# Reading an Interface Through Its Substitutions: A Minibinder Against a DUF1876 Domain-Containing Protein

The target is a DUF1876 domain-containing protein from Mycobacteriaceae, possibly one domain of it.

Target sequence: MGLVFGTGEAHPWRWRLIDMYDRDLTHKWYVEIGFCEDDIHTHASAHARLMDDGLMATTGDAYRNPKDPNEPKIGEEIAAARALIALGTELLNSASMRIEEGTHHPVHLYR

Starting minibinder, 69 residues: MSVEETLALVSHGPAALEDLIRAVRRYRNSSDPLGKRVAAEAKEWLRYILKNTSAPTEEERREIREVLA

Structure prediction before any mutation:
């Protein structure tokens, strides 16, 4: 059962909630996910724009089992999830390196 | 990961290429019937990928051919 918001009347508090959360944020990062697909393979690219620290890009892939029906959204969700997990891992690696520089000791952060 | 969990992974998907390759490497010499089935399922899927899409990189294709040998 999906959420349906096209009932003909805009709800004012919905727009205010989005606007209020934006105003309260001190920093924003942006993540964009794009797809490249054929009948079997879904490739997702996640691009993160970190305010002061530049760009990170990670990928995720999913290959459809030939025994399964061809439902592209399943491959998209899985490939995107893998790209986002890879992005999270890169962020943990980056944080580990920054801590290691400050403490002069090796650090490994886990999700 | 247990052999049962690996069998589920290779029996319906979708899957990451590295998981399929790892499954073959882990179970291709198994004497266990479930392990044999895992290897067979993963190999069949990898053959299908090689035949039906150009998505794998050259390095990935080399790795697939190695585990299918």
């Amino acid at each position: 059962m999906g959420l349906v918001f096209g009932t003909g009347e805009a709800h004012p508090w919905r727009w205010r909630l989005i606007d209020m959360y934006d105003r309260d944020l001190t920093h924003k990062w942006y993540v964009e996910i794009g797809f490249c697909e054929d009948d079997i393979h879904t490739h997702a690219s996640a691009h993160a724009r970190l305010m002061d620290d530049g760009l990170m890009a990670t990928t995720g892939d999913a290959y459809r089992n030939p025994k399964d029906p061809n439902e592209p959204k399943i491959g998209e969700e899985i490939a995107a999830a893998r790209a986002l997990i890879a992005l999270g891992t890169e962020l943990l690696n980056s944080a580990s390196m920054r801590i290691e520089e400050g403490t002069h000791h090796p650090v490994h952060l886990y999700r | 990961m247990s052999v049962e969990e690996t069998l589920a992974l290779v029996s319906h998907g979708p899957a990451a290429l590295e998981d399929l390759i790892r499954a073959v490497r882990r179970y291709r010499n198994s004497s266990d019937p479930l392990g044999k089935r895992v290897a067979a399922e993963a190999k069949e899927w990898l053959r299908y990928i090689l035949k039906n899409t150009s998505a794998p990189t050259e390095e990935e294709r080399r790795e697939i051919r190695e585990v299918l040998a």

All structures and binding effects below are computed rather than measured, and any of them could be wrong.

## 1. Positions 10 and 41

The first variant carries two substitutions in the binder: V to G at position 10, in helix 1, and E to D at position 41, in helix 3. In the starting design, V10 only grazes the target's N65, while E41 forms a salt bridge with the target's K67. Aspartate keeps the negative charge of glutamate on a shorter side chain. Is charge alone enough?

Prediction: binding is reduced, and the starting design remains the current lead. D41 is left with only slight contact to K67, G10 has no lasting contact, and the backbone H-bond from the binder's S11 to N65 disappears. The shorter acid probably reaches K67 less well, but the two substitutions cannot be judged separately.

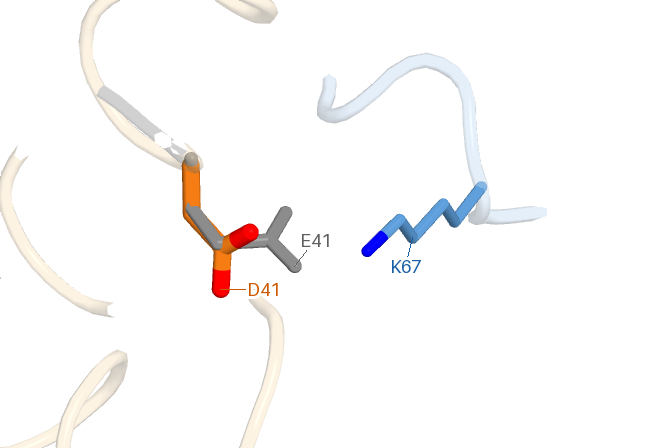
E to D at position 41 of the binder, with the target's K67. Here and below, any dashes link polar atoms that lie close in one sampled model; a bond that most other predictions lack is treated as absent in the text.

## 2. Positions 48 and 55

Here Y becomes M at position 48, in helix 3, and A becomes S at position 55, in the loop that follows. Y48 rests against the target's I40 and P66; A55 sits against H41 and Y63. What happens when an aromatic ring is given up and a small hydroxyl is added?

Prediction: binding is reduced, so the current lead stays as it was. M48 keeps P66 but loses I40. S55 gains H-bonds to D38 and H41 yet no longer touches Y63. The lost nonpolar contact may outweigh the new polar ones, though the pair hides each substitution's share.

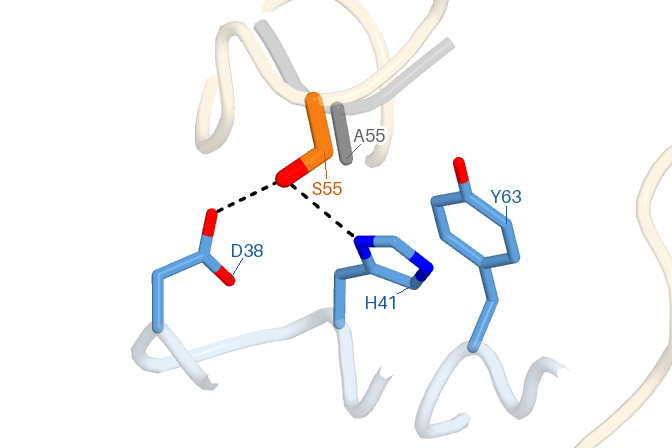
A to S at position 55 of the binder, with the target's D38, H41 and Y63.

## 3. Position 55, a larger side chain

This variant has a single substitution, A to L at position 55. The alanine lies against the target's H41 and Y63. Does a bigger nonpolar group fill this spot better?

Prediction: binding is sharply reduced, and the current lead is kept. The model does not place L55 with any confidence, so there are no new contacts to interpret. A plausible inference is that, in this version of the binder, the space beside H41 and Y63 is too tight for leucine's bulk.

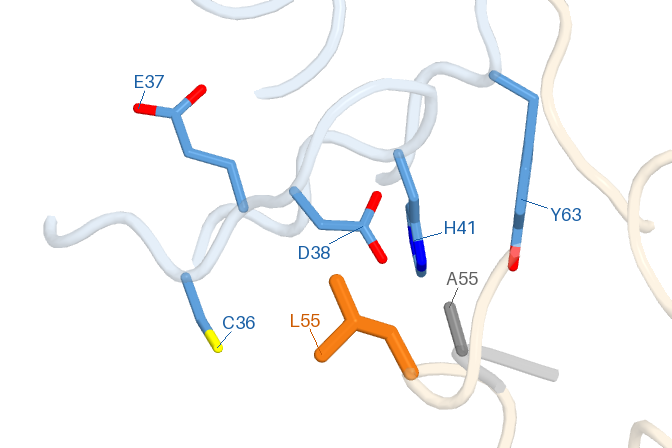
A to L at position 55 of the binder, with the target's C36, E37, D38, H41 and Y63.

## 4. Positions 11 and 17

Two substitutions come together: S to W at position 11, in helix 1, and L to I at position 17, in helix 2. S11 offers a backbone H-bond to the target's N65, and L17 lies against Y63. Can a large aromatic ring at position 11 earn its place?

Prediction: binding is reduced; the current lead does not change. W11 loses the H-bond to N65 and meets D68 only lightly, while I17 still touches Y63. Elsewhere, the binder's A16 gains contact with R82, but W45 loses P66 and N52 loses I40. The bulky tryptophan may disturb the fit around it, though the isoleucine could also contribute.

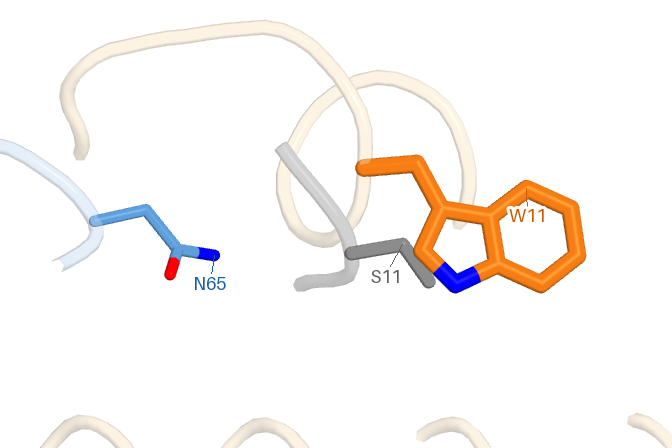
S to W at position 11 of the binder, with the target's N65.

## 5. Positions 12 and 55

Now H becomes N at position 12, in helix 1, and A becomes M at position 55. H12 has slight contact with the target's N65 and D68, and A55 again sits against H41 and Y63. Might methionine, long but flexible, succeed at position 55?

Prediction: binding is sharply reduced, leaving the current lead in place. Neither new side chain is modelled with confidence. Methionine's size is a reasonable suspect at position 55, but the change at position 12 came with it, so the blame cannot be assigned.

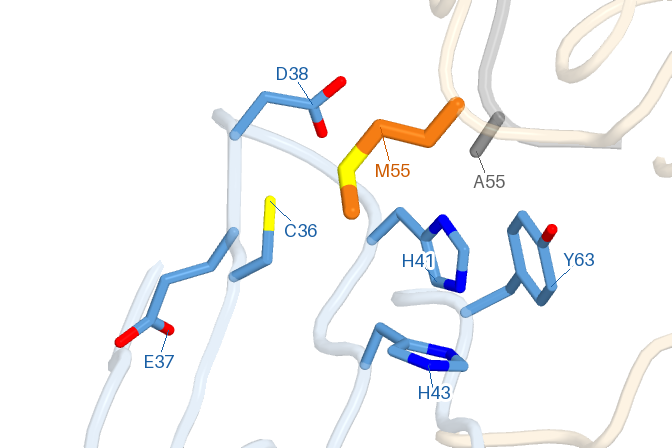
A to M at position 55 of the binder, with the target's C36, E37, D38, H41, H43 and Y63.

## 6. Position 45

W becomes S at position 45, in helix 3. The tryptophan covers the target's R64, N65 and P66, and its side chain also makes an H-bond to the backbone of R64. How much does the interface depend on this one residue?

Prediction: binding is sharply reduced, and the current lead stands. S45 has only slight contact with N65. A new backbone H-bond from the binder's P14 to R82 does not make up the difference. Serine is small and polar, so it probably leaves uncovered a surface that the ring had filled.

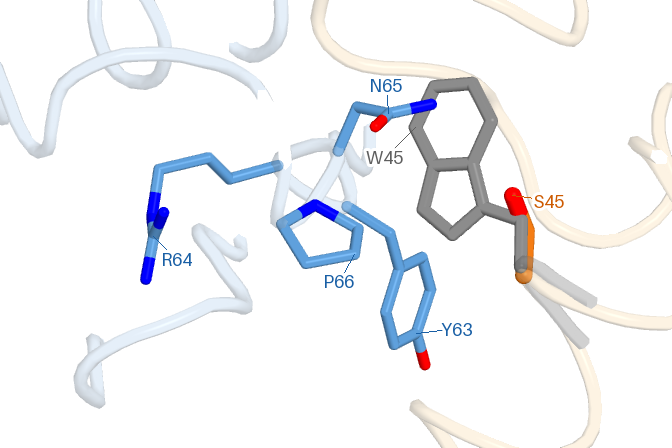
W to S at position 45 of the binder, with the target's Y63, R64, N65 and P66.

## 7. Position 15

A becomes P at position 15, in the loop between helices 1 and 2. This alanine pairs with the target's Y63 through a backbone-to-backbone H-bond. Can proline, with its restricted backbone, be tolerated here?

Prediction: binding is improved, and P15 enters the current lead. The H-bond with Y63 survives. The neighboring P14 now touches Y63 and makes a backbone H-bond to R82, and A16 reaches D61. In exchange, G13 loses its backbone H-bond to D68, P14 loses I74, and E41 loses its salt bridge with K67. Proline may help by holding the loop in a shape that suits the target.

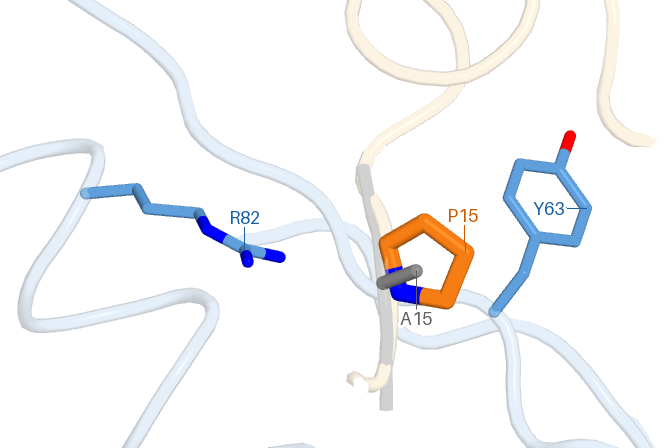
A to P at position 15 of the binder, with the target's Y63 and R82.

## 8. Positions 12 and 49

Starting from the lead with P15, this variant changes H to F at position 12 and I to F at position 49, in helix 3. H12 now makes an H-bond to the target's D68 and lies against it; I49 sits against Y63. Do two extra aromatic rings help?

Prediction: binding is sharply reduced, so the current lead is retained. Neither phenylalanine is placed confidently. At position 12, a nonpolar ring cannot replace the H-bond to the charged D68; at position 49, the added bulk may not fit. Which matters more is unknown.

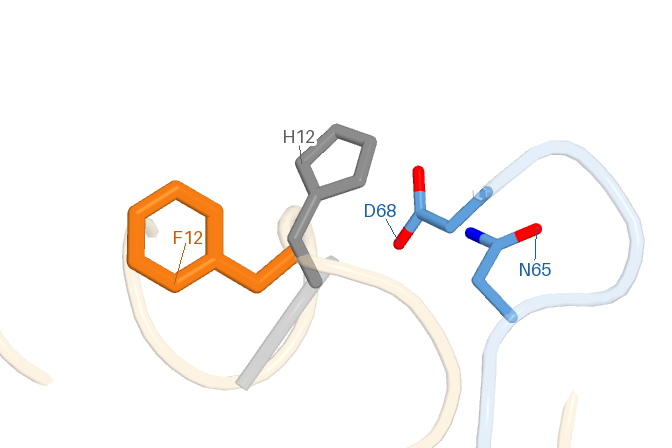
H to F at position 12 of the binder, laid onto the earlier design's pose, with the target's N65 and D68.

## 9. Position 55, down to glycine

A becomes G at position 55, removing the side chain altogether. In the current lead, the alanine touches the target's H41. Is so small a group worth keeping?

Prediction: binding is sharply reduced, and the current lead holds. G55 has only slight contact with D38, H41 and Y63. P14 regains I74, but A16 loses D61, and L17 loses a backbone H-bond to D61. Losing the methyl group may weaken the contact with H41, yet that seems a small cause for so large an effect.

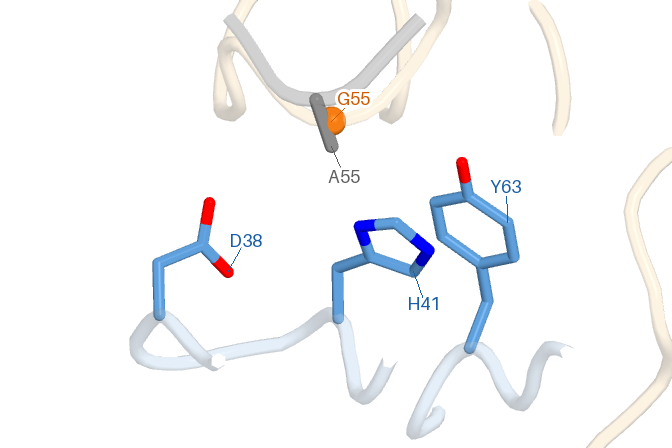
A to G at position 55 of the binder, with the target's D38, H41 and Y63.

## 10. Positions 45 and 55

The same glycine returns at position 55, now joined by W to F at position 45. In the current lead, W45 covers the target's Y63, R64 and N65, and A55 touches H41. Does a smaller aromatic ring change the verdict?

Prediction: binding is improved, and both substitutions join P15 in the current lead. F45 keeps all three of tryptophan's contacts, G55 lightly meets H41 and Y63, and the binder's P56 now lies against Y63. L17 loses its backbone H-bond to D61. Since glycine with W45 did poorly, phenylalanine appears to be what makes G55 acceptable, perhaps because the smaller ring lets the nearby loop settle.

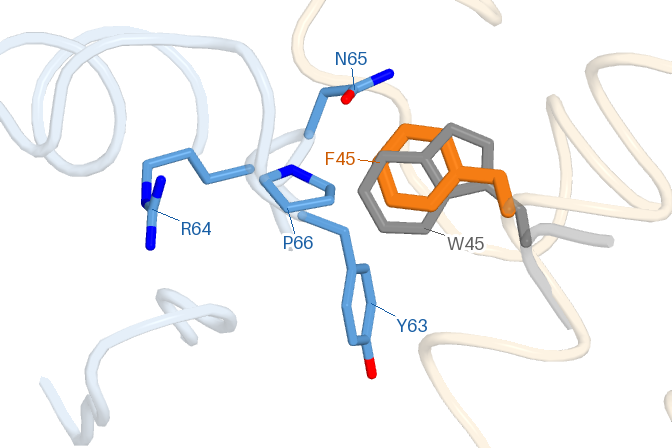
W to F at position 45 of the binder, with the target's Y63, R64, N65 and P66.

## 11. Position 17

L becomes M at position 17, in helix 2. In the current lead, this leucine has only a light touch on the target's Y63. Would a longer, more flexible nonpolar side chain do more?

Prediction: binding is essentially unchanged, and the current lead keeps its leucine. M17 makes fuller contact with Y63, but P56 loses its own contact with the same residue. The gain and the loss may simply cancel.

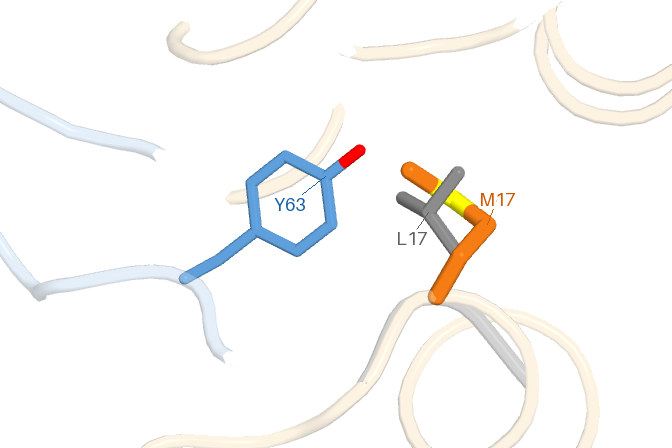
L to M at position 17 of the binder, with the target's Y63.

## 12. Position 52

N becomes S at position 52, near the end of helix 3. The asparagine only brushes the target's I40. Could a smaller polar residue find a better partner?

Prediction: binding is sharply reduced; the current lead is unaltered. S52 does gain an H-bond to D38, while P56 loses Y63. One new H-bond evidently does not guarantee a gain, and these contacts do not fully explain the size of the drop.

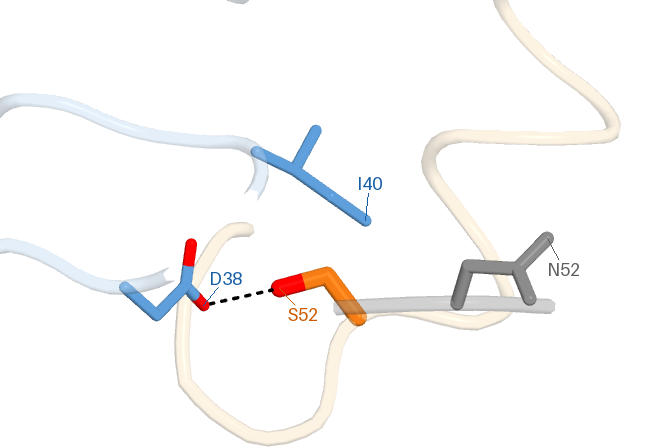
N to S at position 52 of the binder, with the target's D38 and I40.

## 13. Position 55, a polar side chain

G becomes N at position 55. The glycine has slight contact with the target's H41 and Y63, and polar partners lie close by. Does asparagine make use of them?

Prediction: binding is sharply reduced, and G55 stays in the current lead. N55 makes H-bonds to D38 and H41 and lies against H41, but P56 gives up Y63. The larger side chain may push the loop away from Y63, at a cost the H-bonds do not repay.

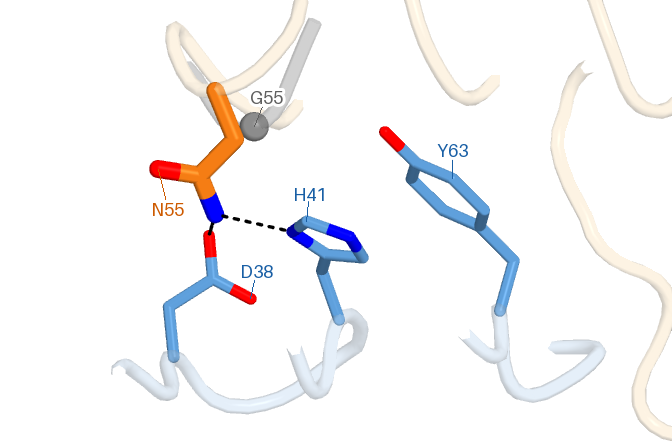
G to N at position 55 of the binder, with the target's D38, H41 and Y63.

## 14. Position 53

T becomes I at position 53, in the loop after helix 3. The threonine does two jobs: an H-bond to the target's D38 and contact with I40. What if only the nonpolar job remains?

Prediction: binding is sharply reduced, and the current lead keeps T53. I53 still touches I40, but the H-bond to D38 is gone, as is P56's contact with Y63. Isoleucine has no polar group to offer, which probably leaves the charged D38 without a partner.

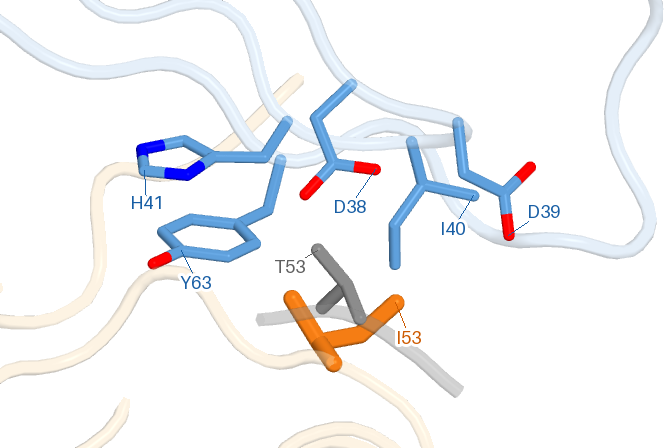
T to I at position 53 of the binder, with the target's D38, D39, I40, H41 and Y63.

## 15. Positions 15 and 48

P becomes V at position 15, and Y becomes F at position 48. P15 shares a backbone-to-backbone H-bond with the target's Y63; Y48 lies against I40 and P66. Are proline and the tyrosine hydroxyl both dispensable?

Prediction: binding is sharply reduced, so the current lead is untouched. Yet V15 keeps its H-bond and F48 keeps both contacts. The variant even gains backbone H-bonds from V10 to N65 and from G13 to D68, plus the E41 salt bridge with K67. P14 loses A62 and its backbone H-bond to R82. The contacts do not account for so large a drop, and the two substitutions are not separated.

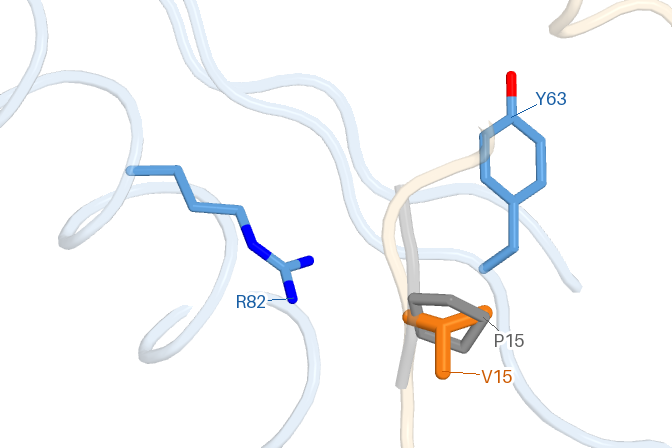
P to V at position 15 of the binder, with the target's Y63 and R82.

## 16. Positions 14 and 55

P becomes Y at position 14, in the loop between helices 1 and 2, and G becomes L at position 55. P14 touches the target's A62, Y63 and I78 and makes a backbone H-bond to R82; G55 only skims H41 and Y63. Do two larger side chains add up to a gain?

Prediction: binding is about the same, and the current lead is not replaced. Y14 reaches A62, R64, I74, G75 and I78 and keeps the H-bond to R82. L55 touches C36, E37, D38 and H41. Lost are the binder's D19 salt bridge with R82 and P56's contact with Y63. Added contact may be offset by these losses.

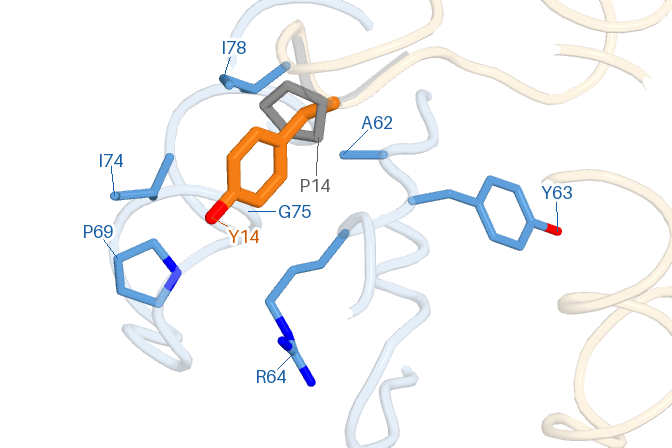
P to Y at position 14 of the binder, with the target's A62, Y63, R64, P69, I74, G75 and I78.

## 17. Position 14 alone

This variant makes only the P to Y substitution at position 14, leaving G55 in place. The proline has the same contacts as before: A62, Y63 and I78, with a backbone H-bond to R82. What does tyrosine do by itself?

Prediction: binding is improved, and Y14 joins the current lead. It touches A62, R64, D68, I74, G75 and I78, its side chain makes an H-bond to the backbone of P69, and the backbone H-bond to R82 remains. Only the D19 salt bridge with R82 is lost. The large, partly polar ring probably suits this mixed surface, and the comparison with the previous variant suggests that L55 was holding it back.

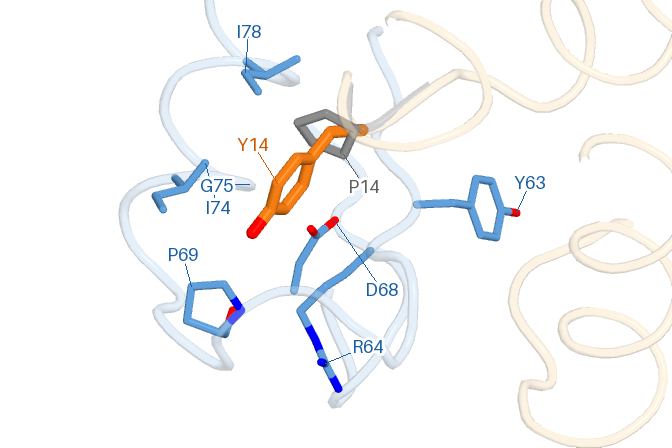
P to Y at position 14 of the binder, with the target's Y63, R64, D68, P69, I74, G75 and I78.

## 18. Position 45, a hydroxyl added

F becomes Y at position 45. The phenylalanine covers the target's Y63, R64 and N65. Does a hydroxyl on the same ring improve matters?

Prediction: binding is reduced, and the current lead keeps F45. Y45 holds all three contacts and adds side-chain H-bonds to the backbone of Y63 and N65. The contacts alone would suggest a gain; one possible reason for the loss is the cost of burying a polar group here.

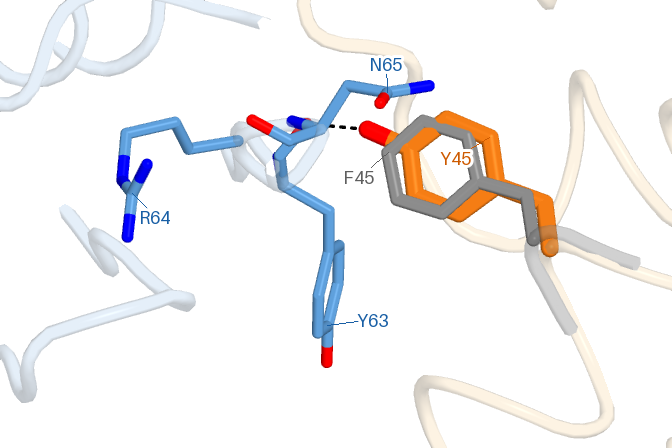
F to Y at position 45 of the binder, with the target's Y63, R64 and N65.

## 19. Position 45, the ring removed

F becomes L at position 45, trading the aromatic ring for a smaller nonpolar group. The phenylalanine still covers Y63, R64 and N65 of the target. Is the ring itself needed?

Prediction: binding is roughly unchanged, and F45 remains. L45 spreads light contact over I40, Y63, R64, N65 and P66. D19 regains its salt bridge with R82, while P56 loses Y63. Nonpolar character may matter more here than aromaticity.

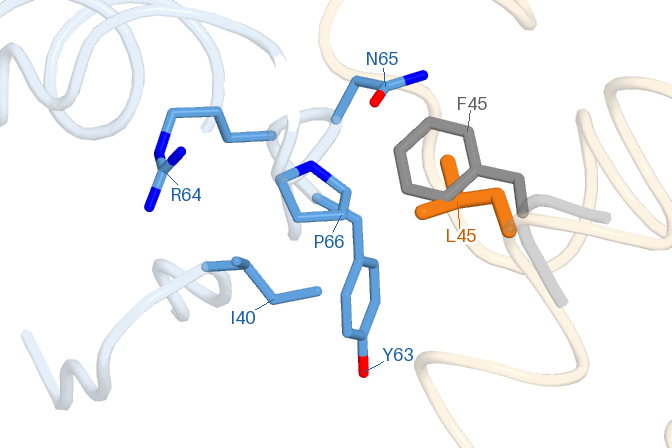
F to L at position 45 of the binder, with the target's I40, Y63, R64, N65 and P66.

## The final design

The last current lead is the overall best, with predicted binding far better than that of the starting design. It carries four substitutions: P to Y at position 14, A to P at position 15, W to F at position 45 and A to G at position 55.

Final design: MSVEETLALVSHGYPALEDLIRAVRRYRNSSDPLGKRVAAEAKEFLRYILKNTSGPTEEERREIREVLA

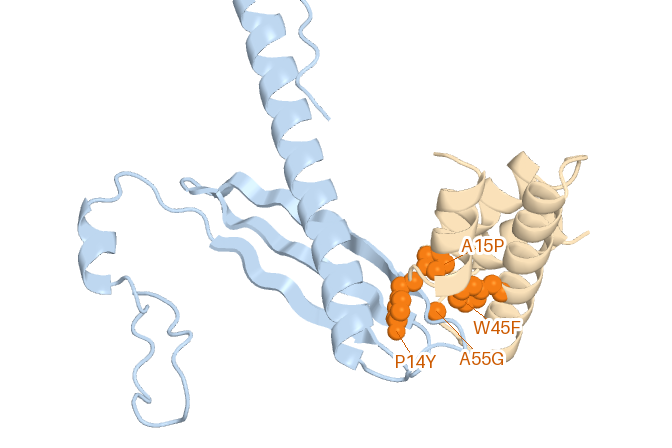
The whole final complex, with the target in pale blue, the binder in pale orange and the side chains that differ from the start as orange spheres.

## What this target wants from a binder

The predictions favor a binder that surrounds the target's Y63 and the loop from R64 to P69. Position 14 calls for a large aromatic side chain with some polarity: tyrosine reaches the helix residues I74, G75 and I78 as well as the loop. Position 15 favors proline; valine did badly, but only alongside another substitution.

Position 45 wants a nonpolar side chain. Phenylalanine serves best in the final setting, leucine is nearly equal, tyrosine is worse, and serine fails in the starting design. Position 17 also wants a nonpolar group against Y63, with leucine and methionine about equal.

Position 53 needs threonine's pairing of an H-bond to D38 with contact to I40. N52 is best left alone, although its contacts do not show why. Y48, I49 and H12 also appear worth keeping, but their replacements were tested only in pairs, so that advice is tentative.

Position 55 should stay small, and its best residue depends on position 45: glycine is favored with F45 but not with W45. Larger or more polar side chains there brought no gain, even when they added contacts. That is the broader caution: a new H-bond or a wider contact is not, by itself, a sign of better predicted binding.